The target was an ArnR1-like winged helix-turn-helix domain-containing protein from Methanosarcinaceae.

Target sequence: MEELIGFVTGNNNRKKLLSVLGSKKEMDADRIAKTMHVFRPSVDKIIEEMMEKELLERQGDNYRLTELGITVERTIQNI

Starting nanobody, numbered sequentially along the chain: QVQLVESGGGLVQAGGSLRLSCAASGSVSNIINMGWYRQAPGKQRELVAAILRSGRTFYADSVKGRFTISRDNAKNTVYLQMNSLKPGDTAVYYCNLLRRRDGDVPEYWGQGTQVTVSS

All structures and outcomes below are model predictions, and none has been tested by experiment.

## Candidate 1

Leu52Val and Phe58Leu were combined in the nanobody's CDR2 loop. Leu52 had packed against target Leu68 and Thr71, and Phe58 against target Met1 and Leu68. The candidate ranked far worse than the parent, here the starting design, and was dropped. No reliable pose emerged, so the contribution of each shortened side chain could not be judged.

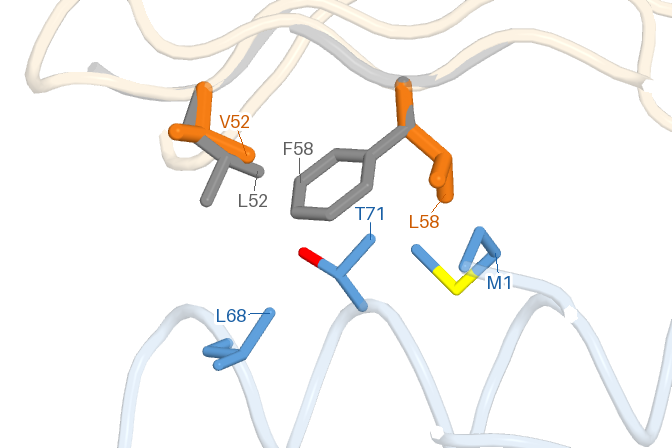
Leu52Val and Phe58Leu are laid onto the parent's pose near target Met1, Leu68 and Thr71, with old side chains gray, new ones orange and target residues blue. The close-ups each come from a single predicted structure, whose polar contacts are dashed; some don't hold up in repeat predictions, and the text doesn't count them.

## Candidate 2

Ile32Val removed a methyl group from a CDR1 residue that rested on target Glu67 and Ile70. Predicted binding was greatly reduced, and the parent stayed. The model could not place this variant with confidence. Isoleucine's extra reach may have been needed to cover that stretch of helix.

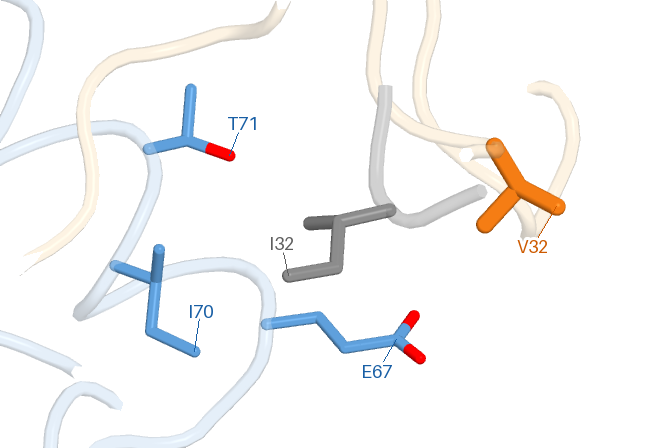
Ile32Val is overlaid on the parent's pose beside target Glu67, Ile70 and Thr71.

## Candidate 3

Leu52Pro was paired with Arg53Ile in CDR2. Leu52 had touched target Leu68 and Thr71, while Arg53 had lain against target Glu67 and formed a salt bridge with it. The pair was predicted to be severely damaging and was discarded. No dependable complex resulted. Proline restricts the backbone and might have distorted the loop, but neither swap was tested alone.

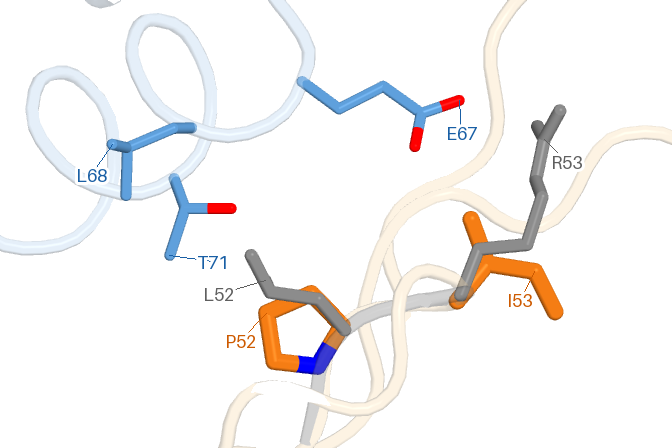
Leu52Pro and Arg53Ile are placed on the parent's pose near target Glu67, Leu68 and Thr71.

## Candidate 4

Leu52Asn and Phe58Leu changed the two CDR2 residues that shared target Leu68, with Leu52 also reaching target Thr71 and Phe58 target Met1. This candidate underperformed badly in silico and was set aside. Its pose was uncertain. A polar amide may have been a poor partner for the nonpolar target Leu68, although the second swap clouded that reading.

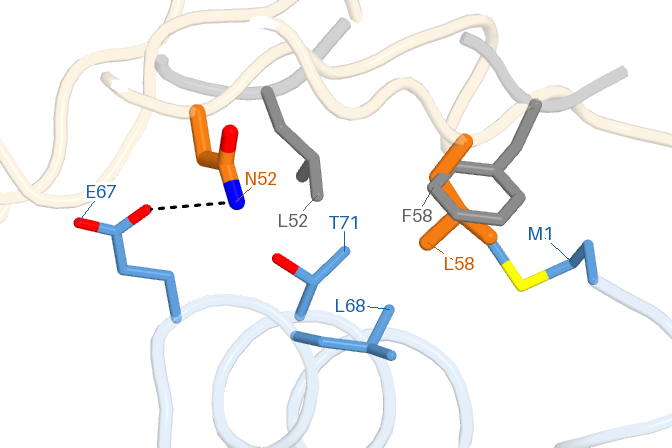
Leu52Asn and Phe58Leu are shown with target Met1, Glu67, Leu68 and Thr71.

## Candidate 5

Gly103Lys altered a CDR3 residue that only grazed target Lys24. The swap was expected to reduce affinity sharply, so the parent was retained. No convincing pose was found. The new lysine may have been repelled by target Lys24, or the loop may have needed glycine's flexibility.

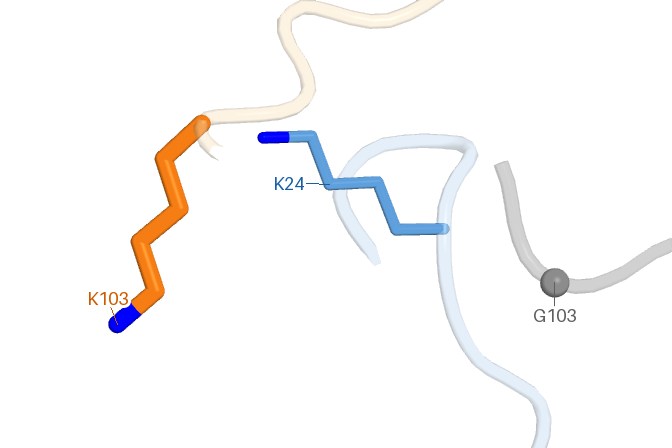
Gly103Lys is superimposed on the parent's pose next to target Lys24.

## Candidate 6

Asn33Ser in CDR1 accompanied Phe58Leu in CDR2. Asn33 had hydrogen-bonded to target Thr71, and Phe58 had covered target Met1 and Leu68. The candidate ranked better and became the parent.

Ser33 made only light contact with target Thr71, while Leu58 kept both of phenylalanine's partners. The nanobody's framework Tyr37 gained a hydrogen bond to target Thr75, and its Arg100 no longer sat near the like-charged target Arg64. Smaller side chains may have let the nanobody settle more comfortably, though the credit could not be divided. Leu58, also present in candidates 1 and 4, was evidently acceptable in this setting.

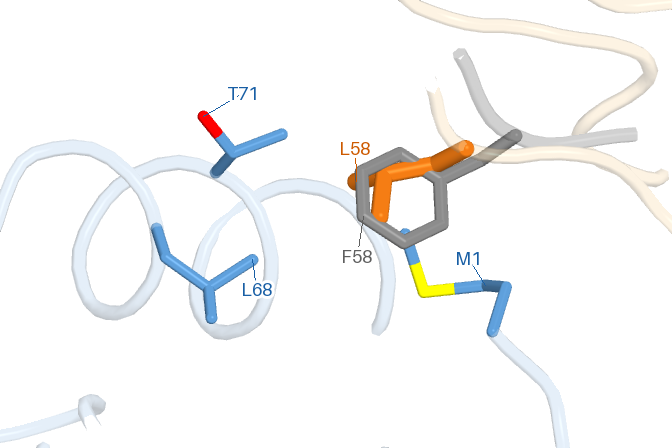
Phe58Leu is shown with target Met1, Leu68 and Thr71.

## Candidate 7

Asn30Gly removed a CDR1 side chain that had no persistent contact with the target. Predicted binding was essentially unchanged, and the swap was not kept. Gly30 also stayed clear of the target. The salt bridge from nanobody Arg53 to target Glu67 disappeared, suggesting that it had contributed little.

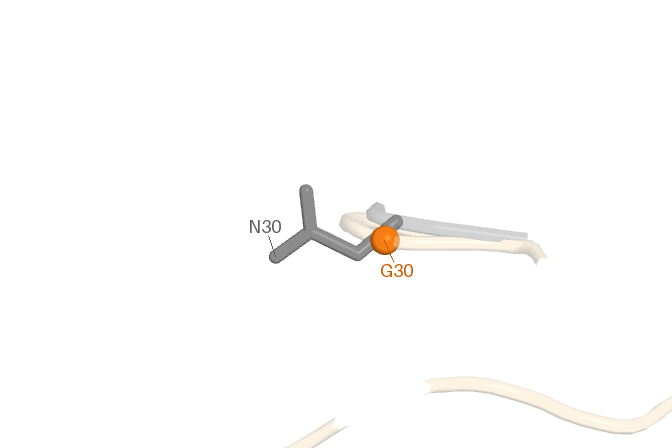
Asn30Gly is shown with no target residue close enough to draw.

## Candidate 8

Asn30Gly returned alongside Arg53Gly. Asn30 had made no lasting contact, whereas Arg53 had packed and paired its charge with target Glu67. The combination outperformed the parent in silico, and both swaps were carried forward.

Gly30 remained out of contact and Gly53 merely brushed target Glu67, which the nanobody's Leu52 now packed against. Since Asn30Gly alone had been neutral, the gain pointed to Arg53Gly, at least in the presence of Gly30. Removing the long arginine may have allowed CDR2 closer to the helix, outweighing the lost salt bridge.

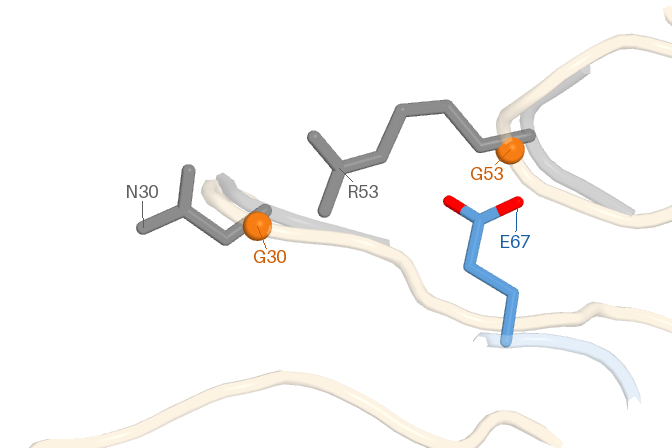
Arg53Gly and Asn30Gly are shown with target Glu67.

## Candidate 9

Leu52Val was made alone, at a residue that now touched target Glu67, Leu68 and Thr71. It was predicted to be advantageous and gave the next parent.

Val52 kept all three contacts, and nanobody Ser33 now packed against target Thr71 and hydrogen-bonded to it. Framework Leu47 shifted from target Met1 to Glu2. The nanobody's Leu58 also left target Met1, and its Ser54 lost a backbone hydrogen bond to target Glu67. The compact valine probably allowed a snugger fit around target Thr71. Candidate 1 had also carried Val52 and Leu58, so valine's benefit seemed to depend on the intervening swaps at nanobody positions 30, 33 or 53.

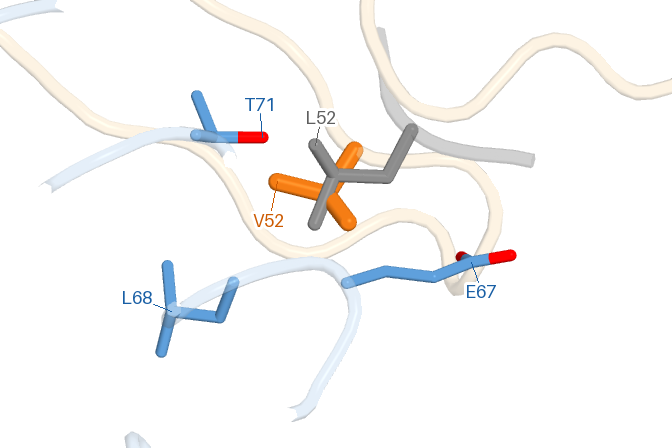
Leu52Val is shown against target Glu67, Leu68 and Thr71.

## Candidate 10

Tyr59Arg changed a CDR2 residue in marginal contact with target Glu2. The candidate ranked about level with the parent and was not adopted. Arg59 remained peripheral, forming no salt bridge with that glutamate. Nanobody Leu58 gained packing on target Leu4 and Val72, and nanobody Asp61 made a backbone-to-backbone hydrogen bond with target Met1, but these additions brought no clear predicted benefit.

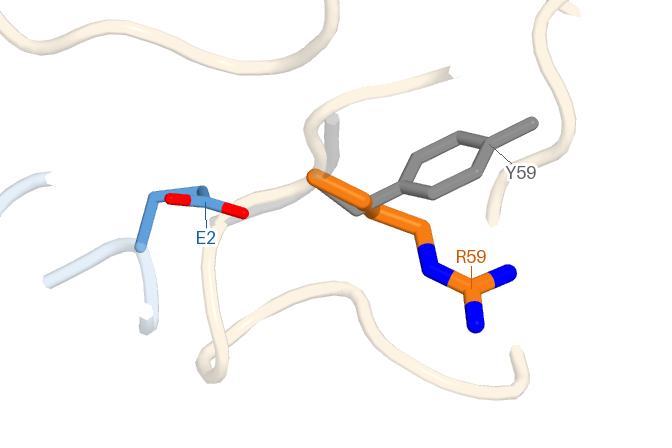
Tyr59Arg is shown beside target Glu2.

## Candidate 11

Gly53Asn restored a side chain where glycine had skimmed target Glu67. It was predicted to be tolerated, with no real gain, and Gly53 stayed. Asn53 touched the glutamate just as lightly. The position apparently had room for a modest polar residue and did not strictly require glycine.

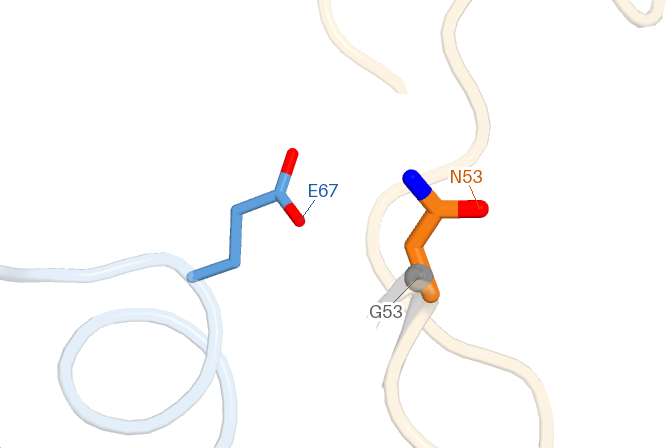
Gly53Asn is shown near target Glu67.

## Candidate 12

Ser33Asn in CDR1 was combined with Pro106Leu in CDR3. Ser33 had both packed and hydrogen-bonded on target Thr71, and Pro106 had lightly touched target Arg74. Predicted binding was strongly reduced, and neither swap was retained.

Asn33 kept the hydrogen bond without the packing, and Leu106 had no steady partner. Nanobody Tyr37 lost its packing on target Thr75 and Ile79, while the contacts of Leu47 and Leu58 with target Met1 returned, as did the bond from Ser54 to target Glu67. The larger asparagine may have displaced the nanobody, or losing proline may have loosened CDR3; the pair left this unresolved.

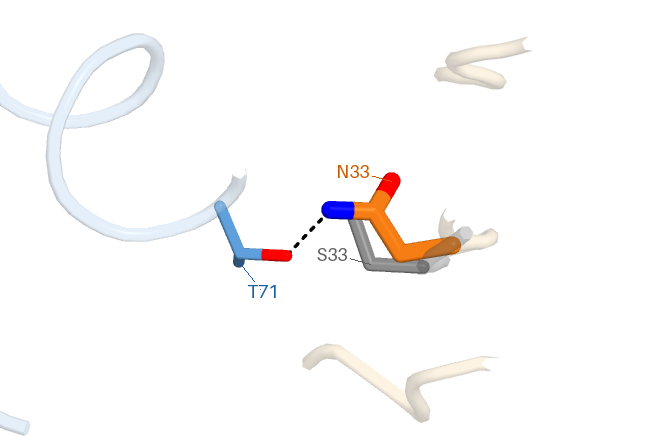
Ser33Asn is shown against target Thr71.

## Candidate 13

Val52Ile added a methyl group to the residue lying on target Glu67, Leu68 and Thr71. The swap was expected to reduce affinity, and valine was kept.

Ile52 held target Leu68 and Thr71 but lost Glu67. On the nanobody, Ser33 lost its hydrogen bond to target Thr71 and Tyr37 its packing on target Thr75, while Leu47 and Leu58 returned to target Met1. Even this small increase in bulk appeared to push the nanobody back toward its earlier seating.

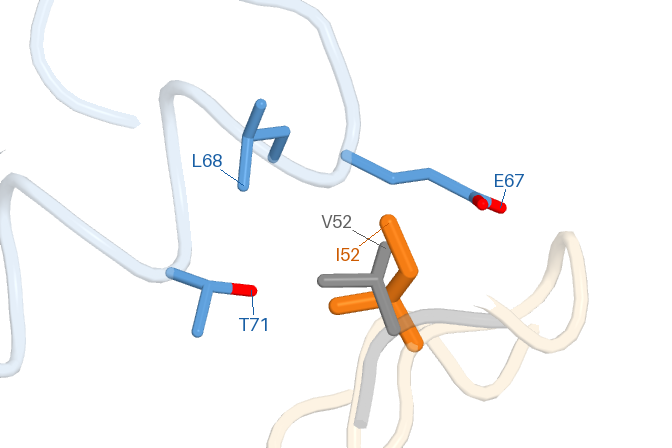
Val52Ile is shown with target Glu67, Leu68 and Thr71.

## Candidate 14

Val52Leu and Leu58Phe restored two starting residues. Val52 had contacted target Glu67, Leu68 and Thr71, and Leu58 target Glu2 and Leu68. The candidate ranked worse, leaving the parent in place.

Leu52 lost target Glu67, and Phe58 exchanged target Glu2 for Met1. Nanobody Ser33 and Tyr37 lost the same contacts as in candidate 13, and new backbone hydrogen bonds from Ser54 and Asp61 to target Glu67 and Glu2 did not compensate. Candidate 9 suggested that Leu52 could explain the decline, leaving the share of Phe58 uncertain.

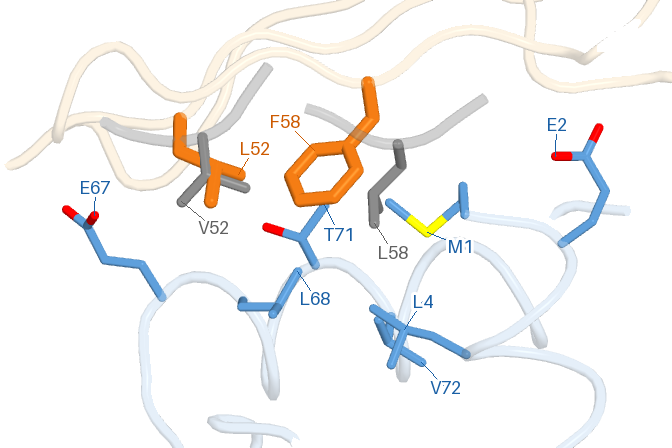
Val52Leu and Leu58Phe are shown among target Met1, Glu2, Leu4, Glu67, Leu68, Thr71 and Val72.

## Candidate 15

Asn96Gln and Val105Tyr enlarged two CDR3 residues. Asn96 had glanced off target Asn78, and Val105 had made a backbone hydrogen bond to target Arg74. The pair performed much like the parent in silico and was not carried forward.

Gln96 only brushed target Arg74 and Asn78. Tyr105 preserved the backbone bond and packed on target Ile70, as did nanobody Leu98. That bond needs no particular side chain, which may explain the tolerance, but the contacts did not show why extra packing failed to help.

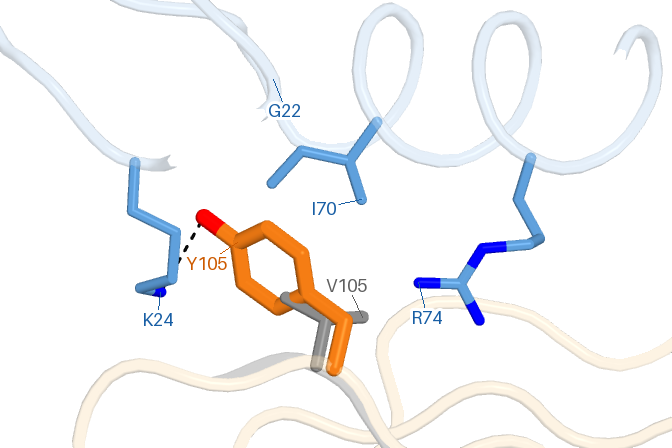
Val105Tyr is shown near target Gly22, Lys24, Ile70 and Arg74.

## Candidate 16

Val52Trp placed an indole ring where valine had met target Glu67, Leu68 and Thr71. The swap was predicted to be highly damaging and was discarded. No credible pose remained. A site that disfavored even isoleucine probably had no room for tryptophan.

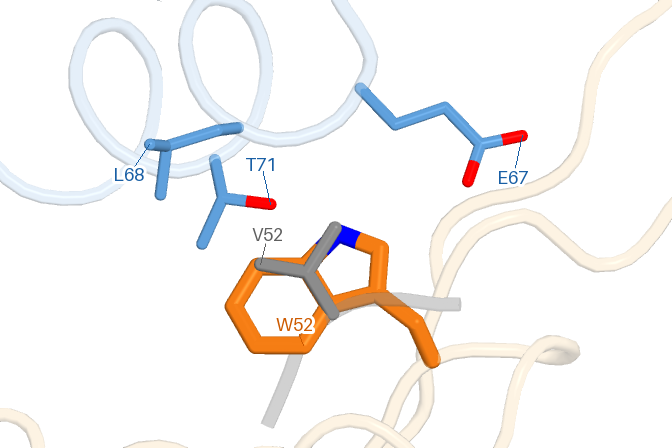
Val52Trp is shown with target Glu67, Leu68 and Thr71.

## Final design and what the predictions favor

Candidate 9 was the best overall, carrying Asn30Gly, Asn33Ser, Leu52Val, Arg53Gly and Phe58Leu. It ranked far better than the starting design and had a confidently predicted interface.

Final sequence: QVQLVESGGGLVQAGGSLRLSCAASGSVSGIISMGWYRQAPGKQRELVAAIVGSGRTLYADSVKGRFTISRDNAKNTVYLQMNSLKPGDTAVYYCNLLRRRDGDVPEYWGQGTQVTVSS

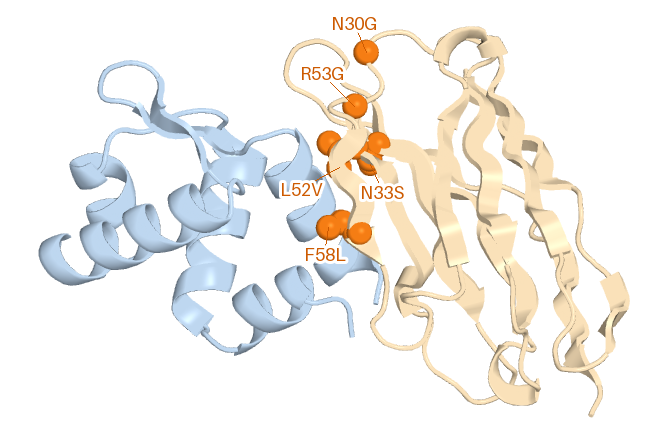
The final complex is shown with the target pale blue, the nanobody pale orange and side chains that differ from the start as orange spheres.

The predictions favored a close fit along the target helix from Glu67 to Asn78. At its near end, this meant nanobody Ile32 on target Glu67 and Ile70, a small polar Ser33 bonded to target Thr71, and a compact nonpolar Val52 on target Glu67, Leu68 and Thr71. Glycine or asparagine suited nanobody position 53. Leu58 covered target Glu2 and Leu68, while nanobody Arg56 packed on target Leu68 and formed a salt bridge with target Glu54.

Farther along, framework Tyr37 hydrogen-bonded to target Thr75 and Asn78, and Leu47 packed on target Thr75. The nanobody's Arg45, Glu107 and Trp109 gathered around target Asn78, while its Leu98, Glu107 and Val105 backbone held target Arg74. Of these, only Val105 was varied, so their roles rested on the modelled contacts.

The predictions argued against shortening nanobody Ile32, placing lysine at 103, combining Asn33 with Leu106, or exceeding valine's size at 52 once its neighbors were small. Overall, they favored small side chains that seated CDR1 and CDR2 around target Thr71 over an arginine salt bridge to target Glu67 or extra contacts at the rim.